Client: The target is a MoaD/ThiS family protein from Candidatus Bathyarchaeota archaeon.
Target sequence: MSFLYVVGRGAFRMRIRVEFVGQLREATGCGQTIVDIEKDSSLLDLVRALAKSYGAKFEERVFVIGTANEIVEDLSILLNGRVIPRDKASSTELNDNDTVVLMPEVII
Starting nanobody sequence: QVQLQESGGGLVQAGSSLRLACAATGSISSFKTIGWYRQAPGKQRGMVAIISSGGSTEYADSVKGRFTISRDNAKNTVYLQMNSLKPEDTATYYCHAIYVSRSGGVEYISIYWGQGTQVTVSS
Residues are numbered sequentially along each chain. All structures and outcomes here are computed by a prediction model, and no experiment has tested them. What happens with the first mutant, I98Y/I109Y/S110A, all in CDR3?

Consultant: It is expected to be a much weaker binder, so the starting design remains the current lead. There, binder Ile98 packs against target Lys52, Ile109 sits against target Thr33, Ser53 and Tyr54, and Ser110 rests on target Asp36. The model finds no reliable placement for the mutant. Two bulky tyrosines may not fit where isoleucines did, but the three edits can't be separated.

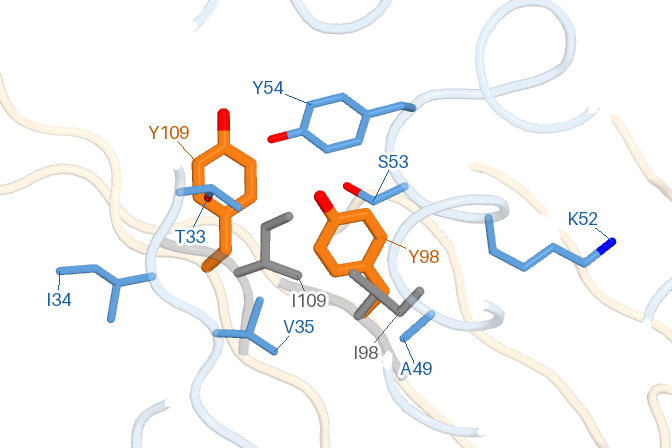
Binder edits I98Y and I109Y near target Thr33, Ile34, Val35, Ala49, Lys52, Ser53 and Tyr54, with the old side chains in gray, the new ones in orange and the target's residues in blue. In every panel, a dashed line is a polar contact in that particular model; the text goes by what most predictions agree on, which may be fewer bonds.

Client: Next is V100T/I109K/I111W, also in CDR3. How does it compare?

Consultant: Predicted affinity is much lower, and the lead is unchanged. Binder Val100 has only a marginal contact with target Ser53, so it has little to lose. Ile109 and Ile111 matter more: both pair backbone to backbone with the target strand at Asp36, and Ile111 also packs on target Ile37 and Ala49. Charge at 109 and bulk at 111 probably suit these greasy contacts poorly, though the edits came together.

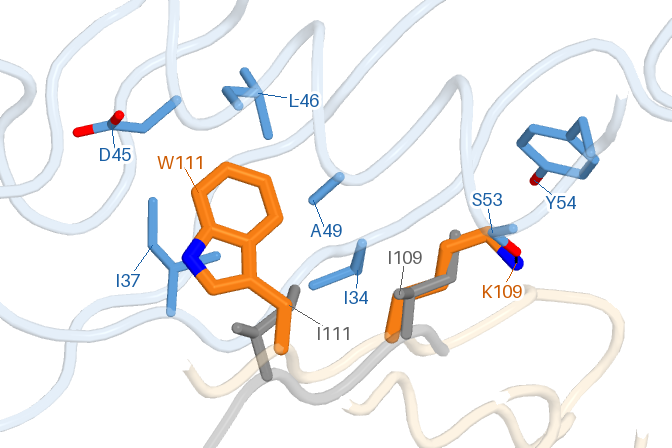
Binder edits I109K and I111W near target Ile34, Ile37, Asp45, Leu46, Ala49, Ser53 and Tyr54.

Client: What does Y108L do on its own?

Consultant: It is predicted to bind much worse, and Tyr108 stays. This CDR3 tyrosine packs on target Ile34, and with leucine the model no longer settles on a pose. Leucine is greasy too, so greasiness alone seems not to be enough; the aromatic ring is probably part of what counts.

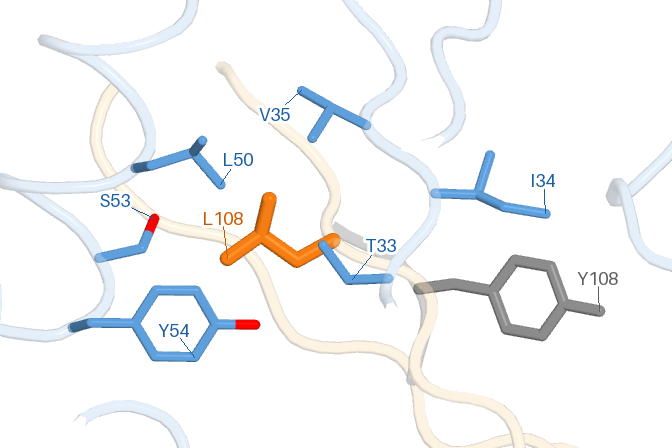
Binder edit Y108L near target Thr33, Ile34, Val35, Leu50, Ser53 and Tyr54.

Client: Now S53G/S103P/V106T, with the first edit in CDR2 and the others in CDR3?

Consultant: This mutant is expected to be a stronger binder, and all three edits carry forward into the current lead. Binder positions 53 and 103 have no lasting contact with the target before or after. Thr106 still packs on target Ile34, as Val106 did. The visible gain is elsewhere: the unchanged binder Ser110 now hydrogen-bonds to target Asp36. The contacts don't show which edit is responsible.

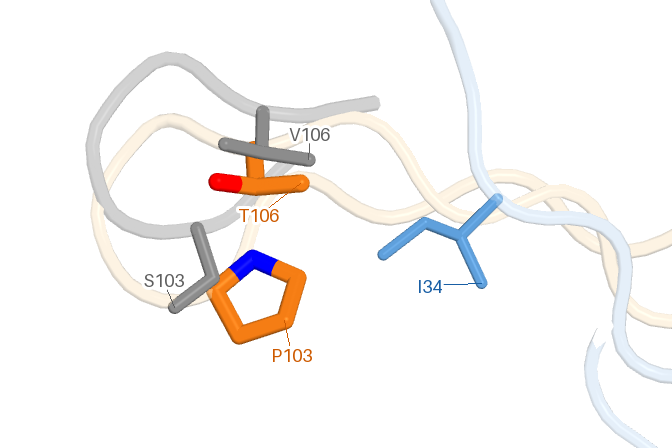
Binder edits S103P and V106T near target Ile34.

Client: And Y112R, near the end of CDR3?

Consultant: Much weaker, by prediction, so Tyr112 is kept. It packs on target Arg13 in the lead, whereas the arginine version has no dependable pose. Placing one positive charge beside another is a likely reason.

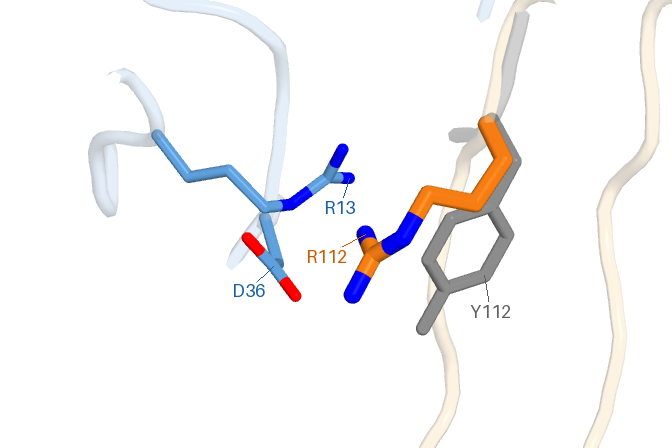
Binder edit Y112R near target Arg13 and Asp36.

Client: What about Y108L/S110A/Y112R together?

Consultant: Predicted affinity drops sharply, and the lead stands. Y108L and Y112R each did the same alone, so the result says little about S110A. That edit would remove the hydroxyl through which binder Ser110 bonds to target Asp36, but no trustworthy pose shows what replaces it.

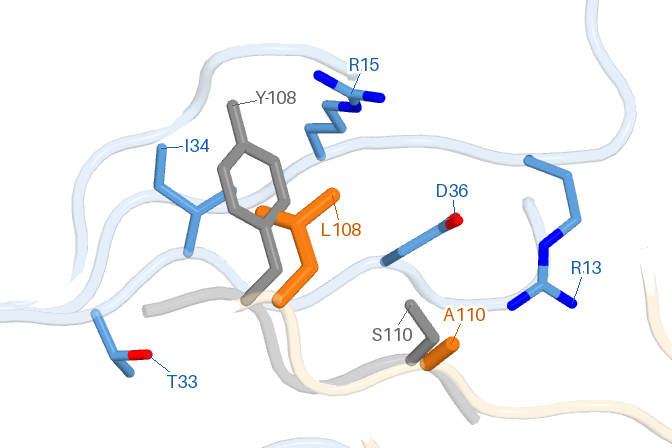
Binder edits Y108L and S110A near target Arg13, Arg15, Thr33, Ile34 and Asp36.

Client: How does Y99R/I111V fare?

Consultant: It is predicted to bind better, and both edits join the current lead. Position 99 makes no lasting contact with the target as either tyrosine or arginine. Val111 keeps its backbone hydrogen bonds to target Arg13 and Asp36 and still packs on target Ile37, but the smaller side chain gives up Ala49. Binder Ile98 picks up that contact instead. This is a swap more than a clear gain, so the contacts don't fully explain the improvement.

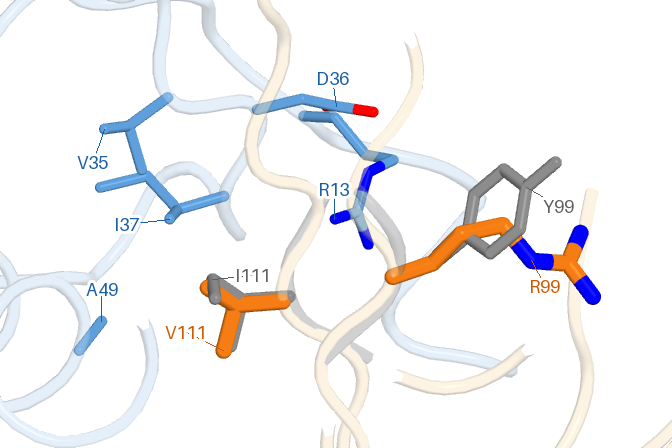
Binder edits Y99R and I111V near target Arg13, Val35, Asp36, Ile37 and Ala49.

Client: Then T106I/E107T, side by side in CDR3?

Consultant: The prediction is a much weaker binder, and neither edit is kept. Here the pose holds, so the losses can be read. Thr107 retains the backbone hydrogen bonds to target Thr33 and Ile34, but the glutamate side chain's bonds to target Thr33 and Tyr54 disappear. Ile106 has only a faint contact with target Ile34. Nearby, binder Ile98 leaves target Ser53 and Ile109 leaves Thr33, while binder Ile50 gains Lys52 and Ile109 gains Val35. Losing the longer, charged side chain at 107 is a plausible cause, though T106I may contribute.

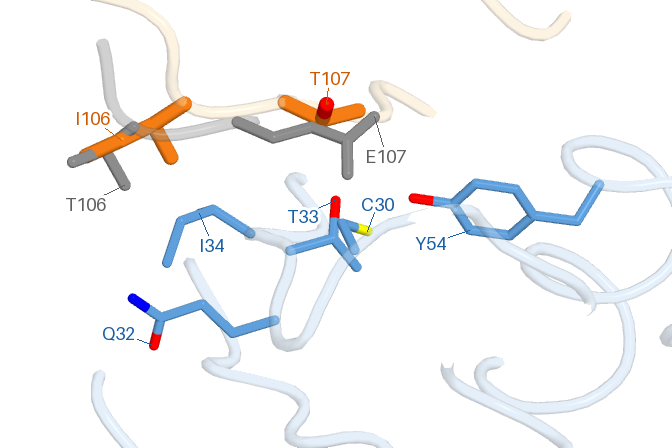
Binder edits T106I and E107T near target Cys30, Gln32, Thr33, Ile34 and Tyr54.

Client: K32Y/E107I/Y112E changes CDR1 as well as CDR3. What comes of it?

Consultant: It is expected to bind far less well, leaving the lead as it was. Binder Lys32 packs on target Ser53, Glu107 hydrogen-bonds to target Thr33 and Tyr54, and Tyr112 covers target Arg13. The mutant has no convincing pose. Isoleucine can't make the side-chain hydrogen bonds of Glu107, which may be part of the problem, but the three effects can't be told apart.

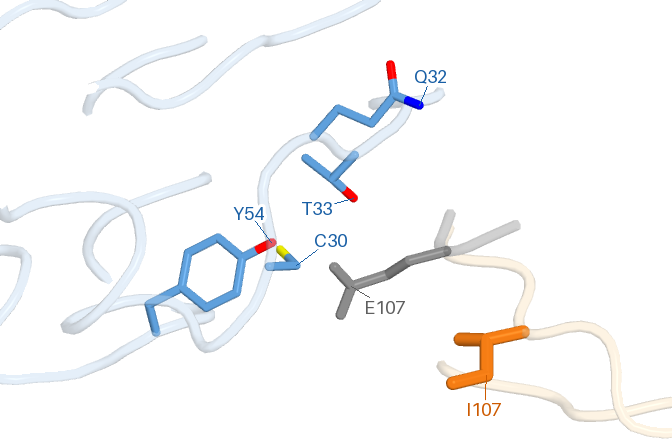
Binder edit E107I near target Cys30, Gln32, Thr33 and Tyr54.

Client: Position 111 comes up again with V111E. Does it help or hurt?

Consultant: This mutant is predicted to bind better, and Glu111 enters the current lead. The backbone hydrogen bonds to target Arg13 and Asp36 remain. The side chain trades target Ile37 for Ala49 and forms a salt bridge with target Lys52. Opposite charges meeting there are the likely benefit, and since this is a single edit, the credit belongs to it. The surroundings shift too: binder Tyr37 and His96 now pack on target Lys52, and the side chain of binder Lys32 hydrogen-bonds to the backbone of target Ser53. In exchange, binder Glu58 loses its own salt bridge with Lys52, and Ile98 loses Ala49.

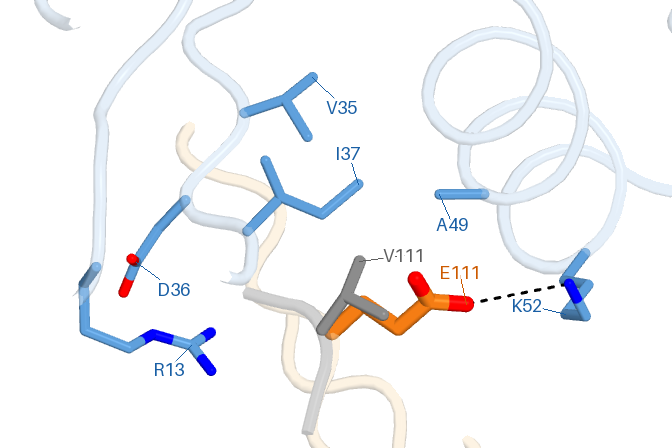
Binder edit V111E near target Arg13, Val35, Asp36, Ile37, Ala49 and Lys52.

Client: S110T only adds a methyl group. What is its effect?

Consultant: A large one: the mutant is expected to be a much weaker binder, and Ser110 stays. Serine packs on target Asp36 and hydrogen-bonds to it. Threonine has a hydroxyl as well, so the extra bulk is the more likely trouble, though without a confident pose that remains an inference.

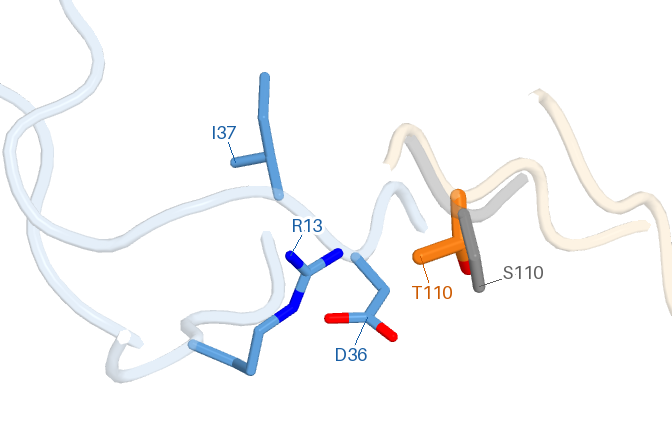
Binder edit S110T near target Arg13, Asp36 and Ile37.

Client: And I98W, alone this time?

Consultant: Predicted affinity is much lower, and Ile98 is retained. It packs on target Lys52 and Ser53. Tryptophan is far larger and probably doesn't fit the same space; the model gives it no firm position.

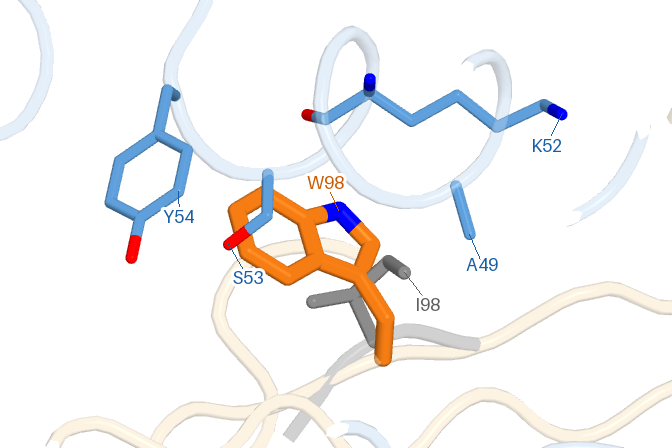
Binder edit I98W near target Ala49, Lys52, Ser53 and Tyr54.

Client: I109Y returns, now paired with Y112Q. What is the result?

Consultant: The pair is predicted to bind much worse, so nothing changes in the lead. Ile109 packs on target Thr33, Ser53 and Tyr54, and Tyr112 on target Arg13. Tyrosine is bulkier than isoleucine, and glutamine has no aromatic ring. Either difference could matter, and the pose is too uncertain to choose between them.

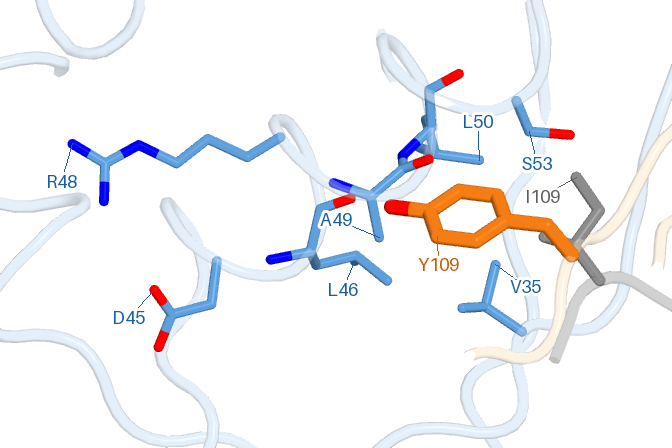
Binder edit I109Y near target Val35, Asp45, Leu46, Arg48, Ala49, Leu50 and Ser53.

Client: What of I109G/S110P, in the same stretch?

Consultant: Again a much weaker binder by prediction, and both residues stay as they were. Glycine has no side chain to fill Ile109's place against target Thr33, Ser53 and Tyr54. Proline lacks the hydroxyl that lets Ser110 bond to target Asp36. Both losses are plausible causes, but their shares are unknown.

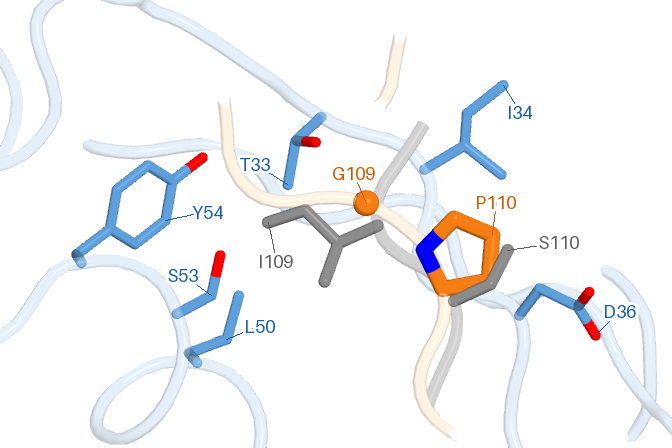
Binder edits I109G and S110P near target Thr33, Ile34, Asp36, Leu50, Ser53 and Tyr54.

Client: I98V/Y108V/Y112L puts smaller greasy residues at three positions. How does it do?

Consultant: It is expected to bind much more weakly, and the lead holds. Tyr108 now packs on target Arg15, Ile34 and Asp36, while Tyr112 packs on Arg13 and Ile98 on Lys52 and Ser53. Losing two aromatic rings at once is a reasonable explanation, but the mutant's pose is unreliable and I98V can't be judged separately.

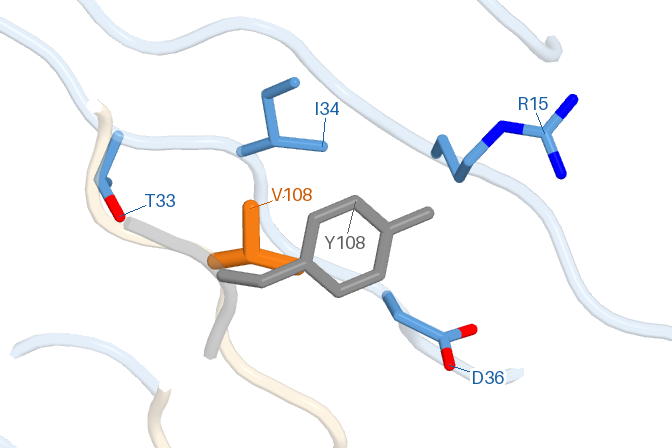
Binder edit Y108V near target Arg15, Thr33, Ile34 and Asp36.

Client: And T106I/S110R/Y112F?

Consultant: Predicted affinity falls a long way, and none of the three is adopted. The nanobody moves to a different pose in which residues 106, 110 and 112 all lose their lasting contacts with the target, and binder Ile98 leaves Lys52. Arginine is much bigger than serine, so crowding at 110 may drive the shift, though the other edits could share in it.

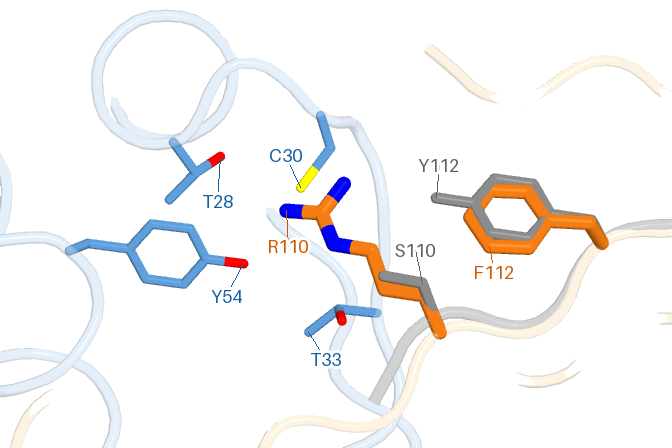
Binder edits S110R and Y112F near target Thr28, Cys30, Thr33 and Tyr54.

Client: Last, I98M?

Consultant: It too is predicted to be a much weaker binder, so Ile98 remains. Methionine is greasy and close to isoleucine in size, but it is unbranched and more flexible. The shape of the side chain against target Lys52 and Ser53 may therefore matter, although no confident pose confirms it.

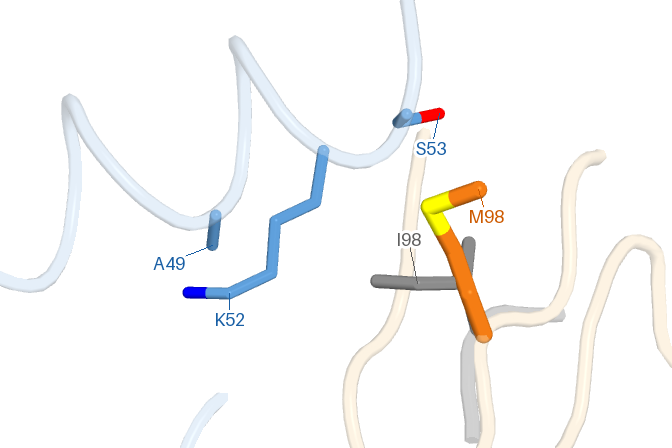
Binder edit I98M near target Ala49, Lys52 and Ser53.

Client: Which design is best overall, then?

Consultant: The V111E mutant, which differs from the start by S53G, Y99R, S103P, V106T and I111E. It is expected to be a much stronger binder than the starting design, and its modelled interface is confident.
Final nanobody sequence: QVQLQESGGGLVQAGSSLRLACAATGSISSFKTIGWYRQAPGKQRGMVAIISGGGSTEYADSVKGRFTISRDNAKNTVYLQMNSLKPEDTATYYCHAIRVSRPGGTEYISEYWGQGTQVTVSS

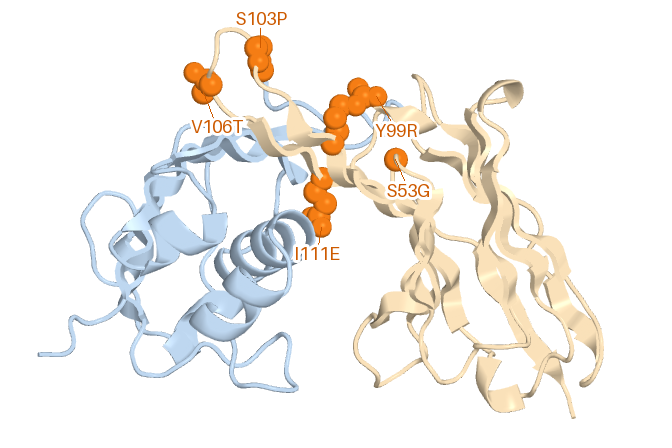
The whole final complex, with the target in pale blue, the binder in pale orange and the side chains that differ from the start as orange spheres.

Client: What does this target want from a binder?

Consultant: The predictions favor a CDR3 that lies along the target strand around Thr33 to Asp36 and reaches the helix residues Ala49, Lys52, Ser53 and Tyr54. Binder residues 107, 109 and 111 supply the backbone hydrogen bonds, and the side chains decide the rest.

Position 111 has the clearest lesson. Isoleucine, valine and glutamate all allow a confident pose, and glutamate is favored because it can pair with Lys52. Position 110 favors a small serine beside Asp36: threonine alone is predicted to be much worse, and alanine, proline and arginine all sat in mutants that failed to improve. Position 98 favors isoleucine, since tryptophan and methionine each do much worse alone.

Tyrosine is favored at 108, where leucine alone costs a lot, and at 112, where arginine alone does. The other replacements at 112 came only in combinations, so their own effects are open. The same doubt covers isoleucine at 109 and glutamate at 107, but every mutant that changed either is predicted to be much weaker, so keeping a greasy, branched residue and a hydrogen-bonding acid there is the safer choice. Threonine at 106 is compatible with the best design, while isoleucine there appeared only in weaker combinations.

Residues 53, 99 and 103 don't touch the target steadily, so their changes came with improvements that the contacts can't assign to them. What to avoid is bulk at 98 or 110, a positive charge at 112 facing Arg13, and the loss of the ring at 108.